# Shaping a minibinder for ribosomal protein bS16

The target is bS16, a protein of the bacterial small ribosomal subunit, here from the Parcubacteria group. Its binding site combines aromatic side chains on strands, the polar start of a helix, and several positively charged residues.

Target sequence: MLKIRFQRVGRKNQPHFRLVLTESTSSAKKKAKEILGFYDPVKKTSNVDPDRVKYWIDRGAQPSSTAHNFLVTKKVIEAKKIPVHKKAKPKEQVSTHNPQAAQPATPSPTA

Starting minibinder, 90 residues: GEEELEALEERARNAISNGRLFLEMNIEEGDPEYASPEALRAMIAEGEDNIEDVNDLLRKGVPRYEAELLEVRAMLQDGVAELRAALAAQ

The binder's first helix lies across target F6, R8, F17 and Y39, while its second reaches target S65 and T66. Each design alters the reference, meaning the best binder so far, and is compared with it. All structures and effects on binding described here come from computation, not experiment.

## 1. E46Y

Binder E46 hydrogen-bonds to target T66 and the backbone of target S65. What happens with tyrosine there?

Prediction: The substitution is computed to be unfavorable, and no reliable binding arrangement emerges. A carboxylate suits the exposed backbone NH groups at the start of a helix, a role that bulky, neutral tyrosine probably cannot fill.

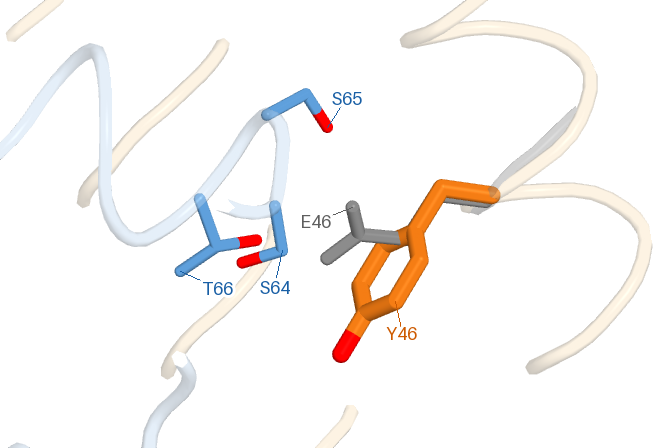
E46Y is overlaid on the reference pose near target S65 and T66, with the old side chain gray, the new one orange and target residues blue. These views use one predicted model apiece and draw its polar contacts as dashes; the text counts only contacts that most of the models share.

## 2. R13Y

Binder R13 rests against target K12, close to the like charge of target R8. How does an uncharged tyrosine fare?

Prediction: R13Y is predicted to weaken binding. The binder's placement becomes uncertain, so the contacts cannot explain why removing an apparent repulsion does not help.

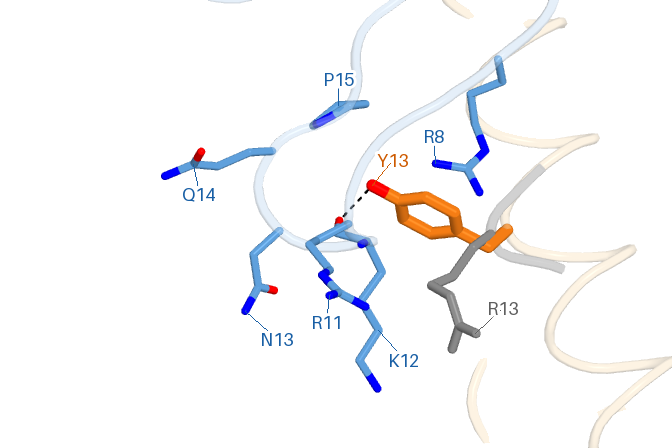
R13Y is shown with target R8, K12 and their neighbors.

## 3. E24D/M43L/E46L

Binder E24 hydrogen-bonds to target Y39 and forms a salt bridge with target K44. Binder M43 grazes target S65 and N69, and binder E46 bonds to target S65 and T66. What if all three change?

Prediction: The modelled interface deteriorates, leaving no dependable pose. Aspartate has less reach than glutamate and leucine's side chain cannot hydrogen-bond, but no single substitution can be blamed.

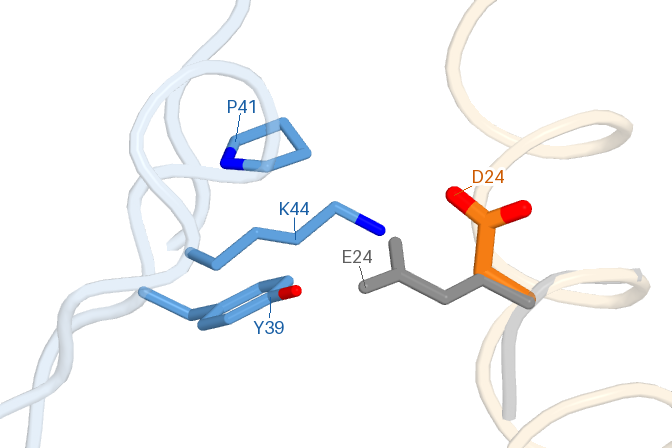
E24D is overlaid on the reference pose beside target Y39, P41 and K44.

## 4. E24N

Binder E24 lies against both of its polar partners, target Y39 and K44. What does asparagine do in its place?

Prediction: Binding is predicted to weaken, and the binder cannot be placed with confidence. Shorter and neutral, asparagine gives up the salt bridge and may also fall short of the tyrosine.

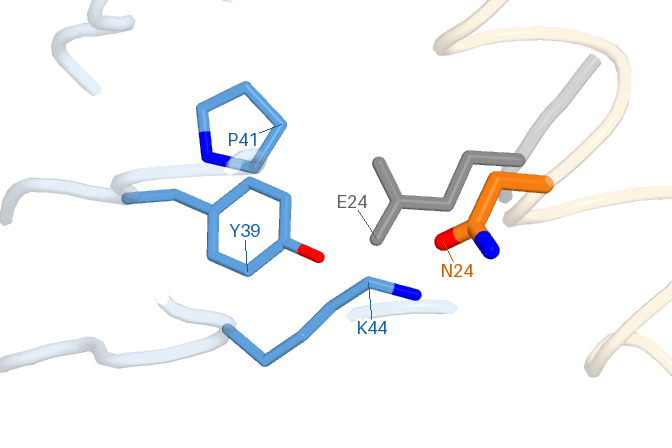
E24N appears with target Y39, P41 and K44.

## 5. E46Q

Binder E46 hydrogen-bonds at target S65 and T66. How does glutamine, nearly identical in shape, compare?

Prediction: E46Q is computed to be unfavorable, with no trustworthy pose. This suggests that length is not enough, and that the site prefers a negative charge or two accepting oxygens.

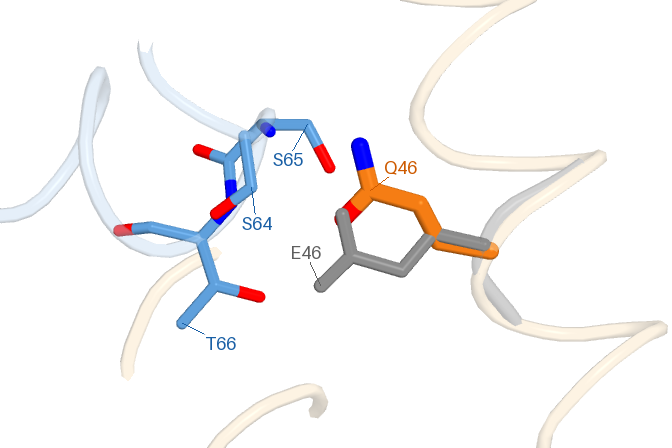
E46Q is laid onto the reference pose by target S64, S65 and T66.

## 6. L21H

Binder L21 nestles among target F6, F17, Y39 and T66. What is the effect of histidine?

Prediction: The modelled interface deteriorates and has no well-defined geometry. Burying a polar ring in this largely aromatic patch is probably costly. The starting binder remains the reference.

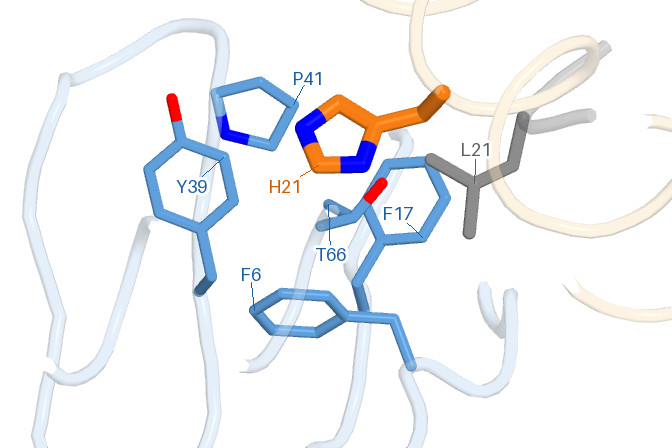
L21H is shown among target F6, F17, Y39 and T66.

## 7. M25F

Binder M25 touches target Y39, T66 and F70. How does phenylalanine fare here?

Prediction: M25F is predicted to strengthen binding and becomes the reference. F25 keeps those partners and adds target N69, through both packing and a hydrogen bond from the binder backbone. The pose shifts, bringing binder N26 and M43 onto target S65 and giving binder E46 a bond to the target T66 backbone. The large nonpolar ring probably fills the space between its aromatic neighbors more fully.

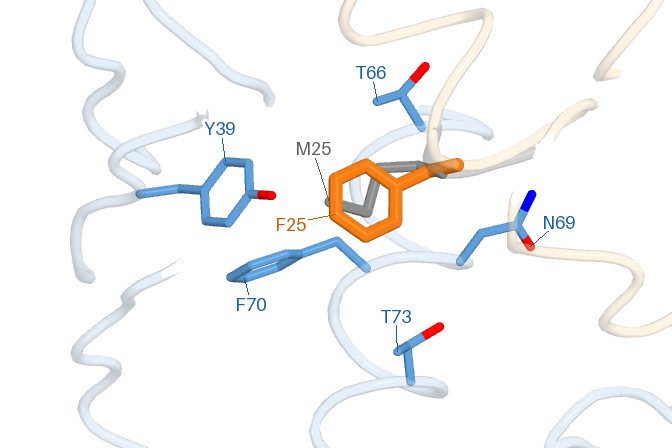
M25F appears with target Y39, T66, N69, F70 and T73.

## 8. E29Q

Binder E29 sits in a loop and makes no lasting contact with the target. What follows from removing its charge?

Prediction: The change is computed to be favorable and is carried forward. Q29 only brushes target T73, too little contact to explain the gain.

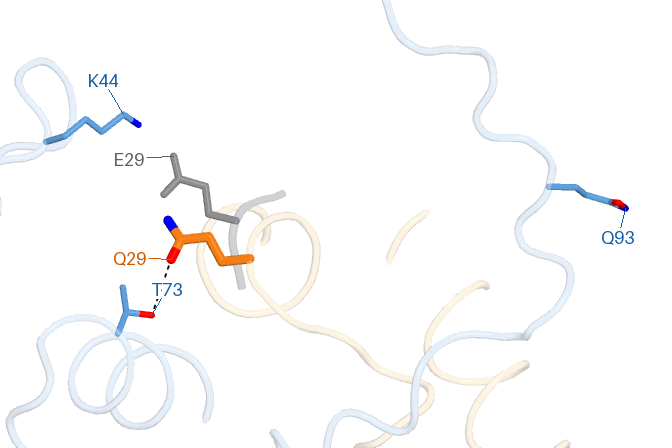
E29Q is shown with target K44, T73 and Q93.

## 9. N18L

Binder N18, on the first helix, scarcely reaches target R8 and F17. What happens with leucine?

Prediction: The modelled interface improves greatly, and N18L joins the reference. L18 packs against target F6 and F17, rings that binder L21 also touches. Replacing a polar amide with a hydrocarbon of similar size likely extends the hydrophobic center of the interface.

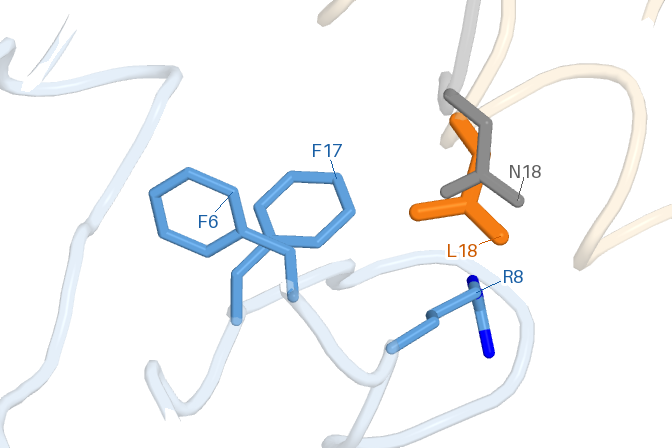
N18L is drawn beside target F6, R8 and F17.

## 10. Y65Q

Binder Y65 is a loop residue with no persistent target partner. What does glutamine do here?

Prediction: Y65Q is predicted to weaken binding sharply. Q65 has no stable partner either, and binder R64 is no longer near the like charge of target K12. Neither observation explains the loss, though an effect on the binder's own fold is possible.

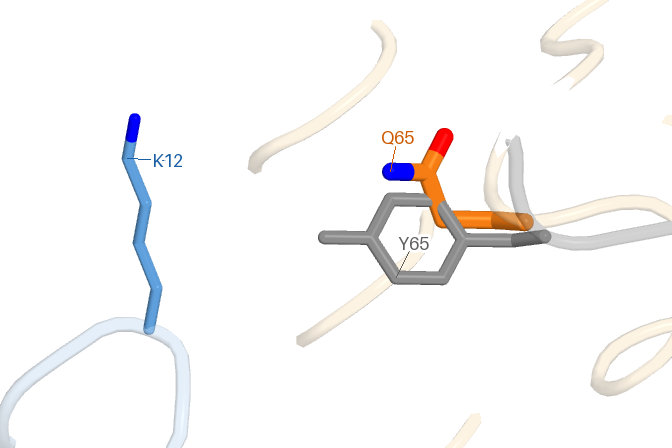
Binder Y65Q is shown with target K12.

## 11. L21S/N26D/E33Q

Binder L21 occupies the aromatic patch, binder N26 hydrogen-bonds to target S65, T66 and N69, and binder E33 has no regular contact. How do their replacements fare together?

Prediction: The trio is computed to be strongly unfavorable and yields no reliable pose. Serine may leave a cavity, and aspartate lacks asparagine's hydrogen-bond donor, but the effects cannot be separated.

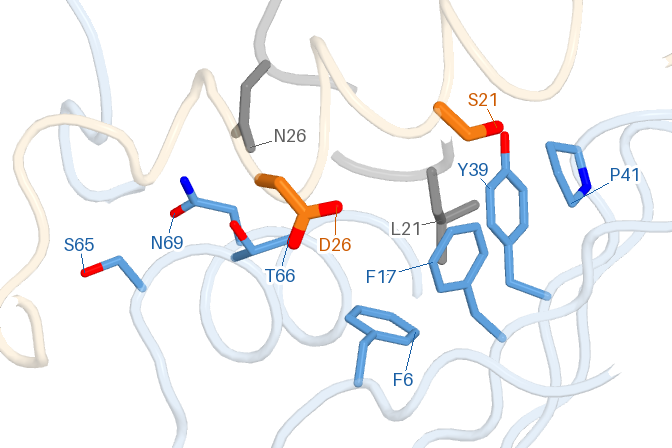
L21S/N26D appears with target F6, F17, Y39, S65, T66 and N69.

## 12. M43L

Binder M43, on the second helix, now leans on target S65. What does leucine alone do?

Prediction: The modelled interface deteriorates markedly. L43 still touches target S65, but the binder shifts: its N26 and E46 each lose a hydrogen bond to that serine, and its F25 leaves target T66. Branched leucine may fit less easily than flexible methionine, displacing its neighbors.

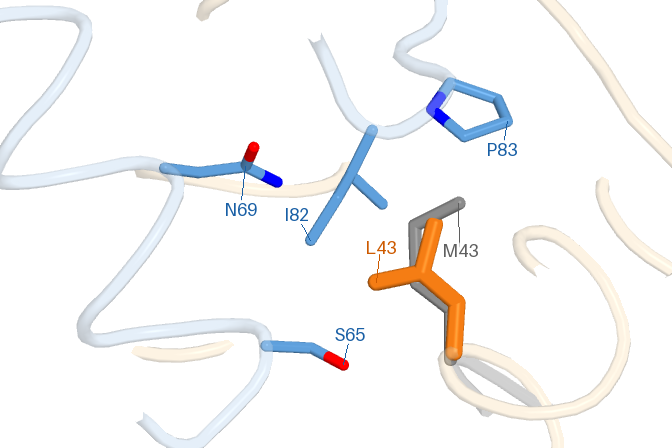
M43L is shown near target S65, N69, I82 and P83, with the reference binder laid onto the new pose.

## 13. L21F

Binder L21 contacts target T66 and the rings of target F6, F17 and Y39. What if it becomes a phenylalanine?

Prediction: Binding is predicted to weaken greatly, and the binder's position is unresolved. Together with L21H, this suggests that the space suits leucine's size and shape, and that hydrophobicity alone is insufficient.

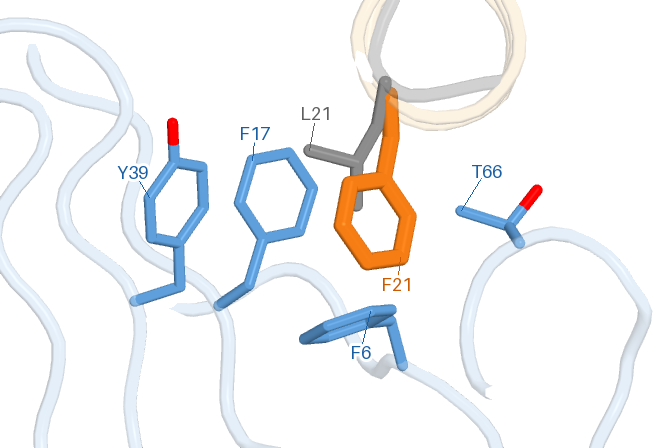
L21F is overlaid on the reference pose among target F6, F17, Y39 and T66.

## 14. F25H

Binder F25 lies against target Y39, T66, N69, F70 and T73. How does histidine's ring compare?

Prediction: F25H is computed to be highly unfavorable. H25 retains only target T66 and F70, and in the shifted pose binder N14, M43 and E46 lose packing contacts. As with methionine, a smaller nonpolar surface seems to serve less well than phenylalanine's.

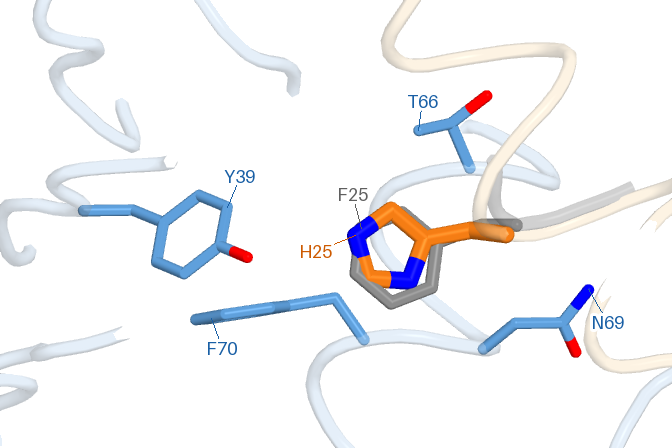
F25H is shown with target Y39, T66, N69 and F70, with the reference binder laid onto the new pose.

## 15. G1S/I27V/E82K

Binder G1 at the chain's start, I27 in the first helix and E82 in the third all lack sustained target contacts. What comes of changing them together?

Prediction: The modelled interface improves, and all three substitutions enter the reference. The pose shifts, yet none of the new residues steadily touches the target. The contacts offer no explanation, and credit cannot be assigned to any one change.

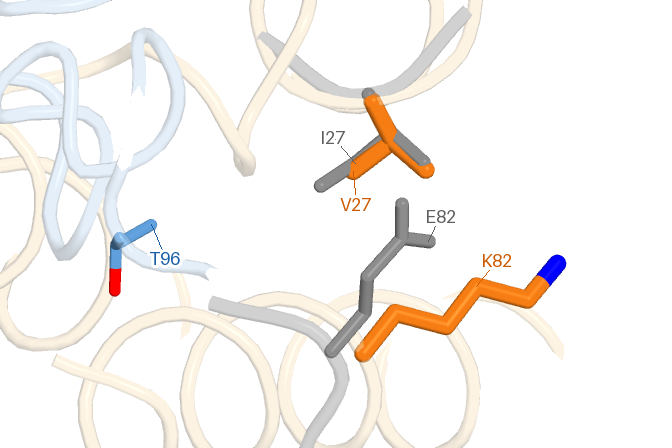
I27V/E82K is drawn with target T96.

## 16. S17Y

Binder S17 hydrogen-bonds to target R8 and sits against target R8 and F17. What happens with tyrosine?

Prediction: S17Y is predicted to weaken binding. Y17 touches target R8, P15 and F17 and bonds to the target K12 backbone. As the pose shifts, binder N14 takes over hydrogen bonding to target R8. The added contacts may not repay the cost of accommodating a large ring.

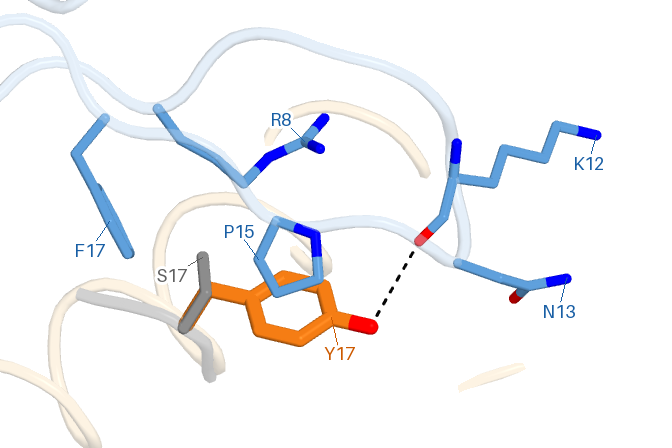
S17Y appears with target R8, K12, P15 and F17.

## 17. L18F/L21Y/A42R

Binder L18 and L21 share target F6 and F17, with the latter leucine also meeting target Y39 and T66. Binder A42 just skims target S65. How do three larger side chains fare?

Prediction: The combination is computed to be very unfavorable, with no credible pose. Crowding at the aromatic patch would agree with L21F, although this design isolates none of its substitutions.

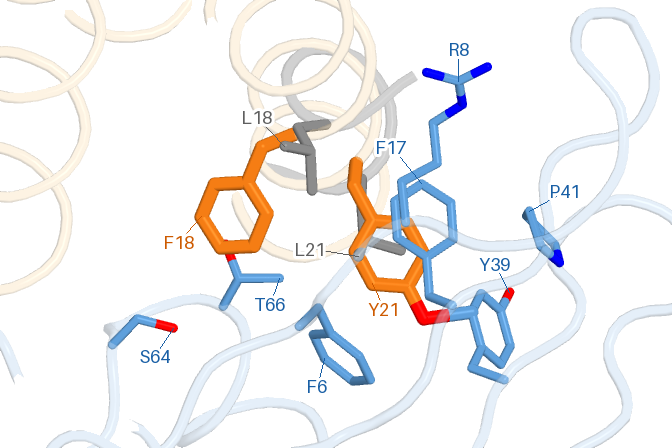
L18F/L21Y is shown among target F6, R8, F17, Y39 and T66.

## 18. E46A

Binder E46 now hydrogen-bonds to both backbone and side chains of target S65 and T66. What does alanine do here?

Prediction: The modelled interface deteriorates severely, and the binder has no clear placement. A methyl group can make none of those bonds, which probably accounts for the loss.

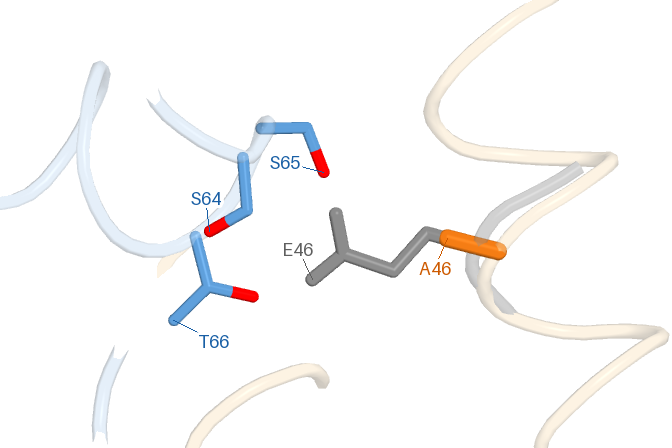
E46A is overlaid on the reference pose near target S64, S65 and T66.

## 19. E46I

Besides its hydrogen bonds, binder E46 packs against target S65. How does isoleucine fare?

Prediction: E46I is predicted to weaken binding substantially, again without a dependable pose. Nonpolar bulk apparently cannot replace the carboxylate, in line with every other substitution tried here.

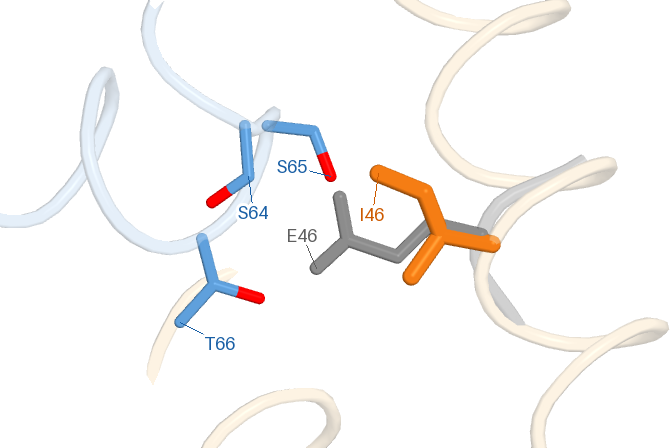
E46I is laid onto the reference pose beside target S64, S65 and T66.

## The best design

Design 15 is the best overall, carrying G1S/N18L/M25F/I27V/E29Q/E82K. Its interface is modelled with confidence, and it is predicted to bind much more strongly than the starting binder.

Final sequence: SEEELEALEERARNAISLGRLFLEFNVEQGDPEYASPEALRAMIAEGEDNIEDVNDLLRKGVPRYEAELLEVRAMLQDGVAKLRAALAAQ

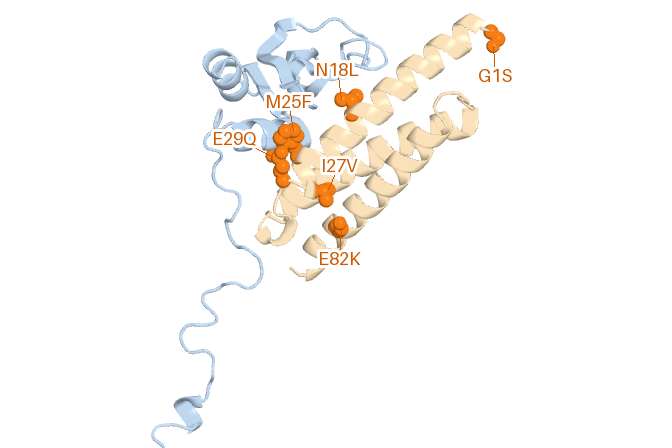
The final complex shows the target in pale blue, the binder in pale orange and the side chains that differ from the start as orange spheres.

## What this target wants from a binder

The predictions favor a closely fitted hydrophobic face on the binder's first helix. Leucines at binder positions 18 and 21 cover target F6 and F17, while phenylalanine at 25 sits against target Y39 and F70. The two spots differ in taste: a large nonpolar ring is favored at 25 and disfavored at 21, and histidine suits neither.

Around this center, the models favor specific polar partners. Binder E46 caps the helix beginning at target S65 and T66, with binder N26 adding hydrogen bonds and flexible M43 alongside. Binder E24 has the length and charge to engage target Y39 and K44, and a small serine at binder position 17 suits target R8.

The computed results argue against neutralizing either of those glutamates, or placing leucine at 43 or tyrosine at 17. They also favor keeping binder R13 despite its positive neighbors, and binder Y65 despite its lack of stable target contact. Binder Q29 and the S1/V27/K82 combination are favored too, for reasons the contacts do not reveal.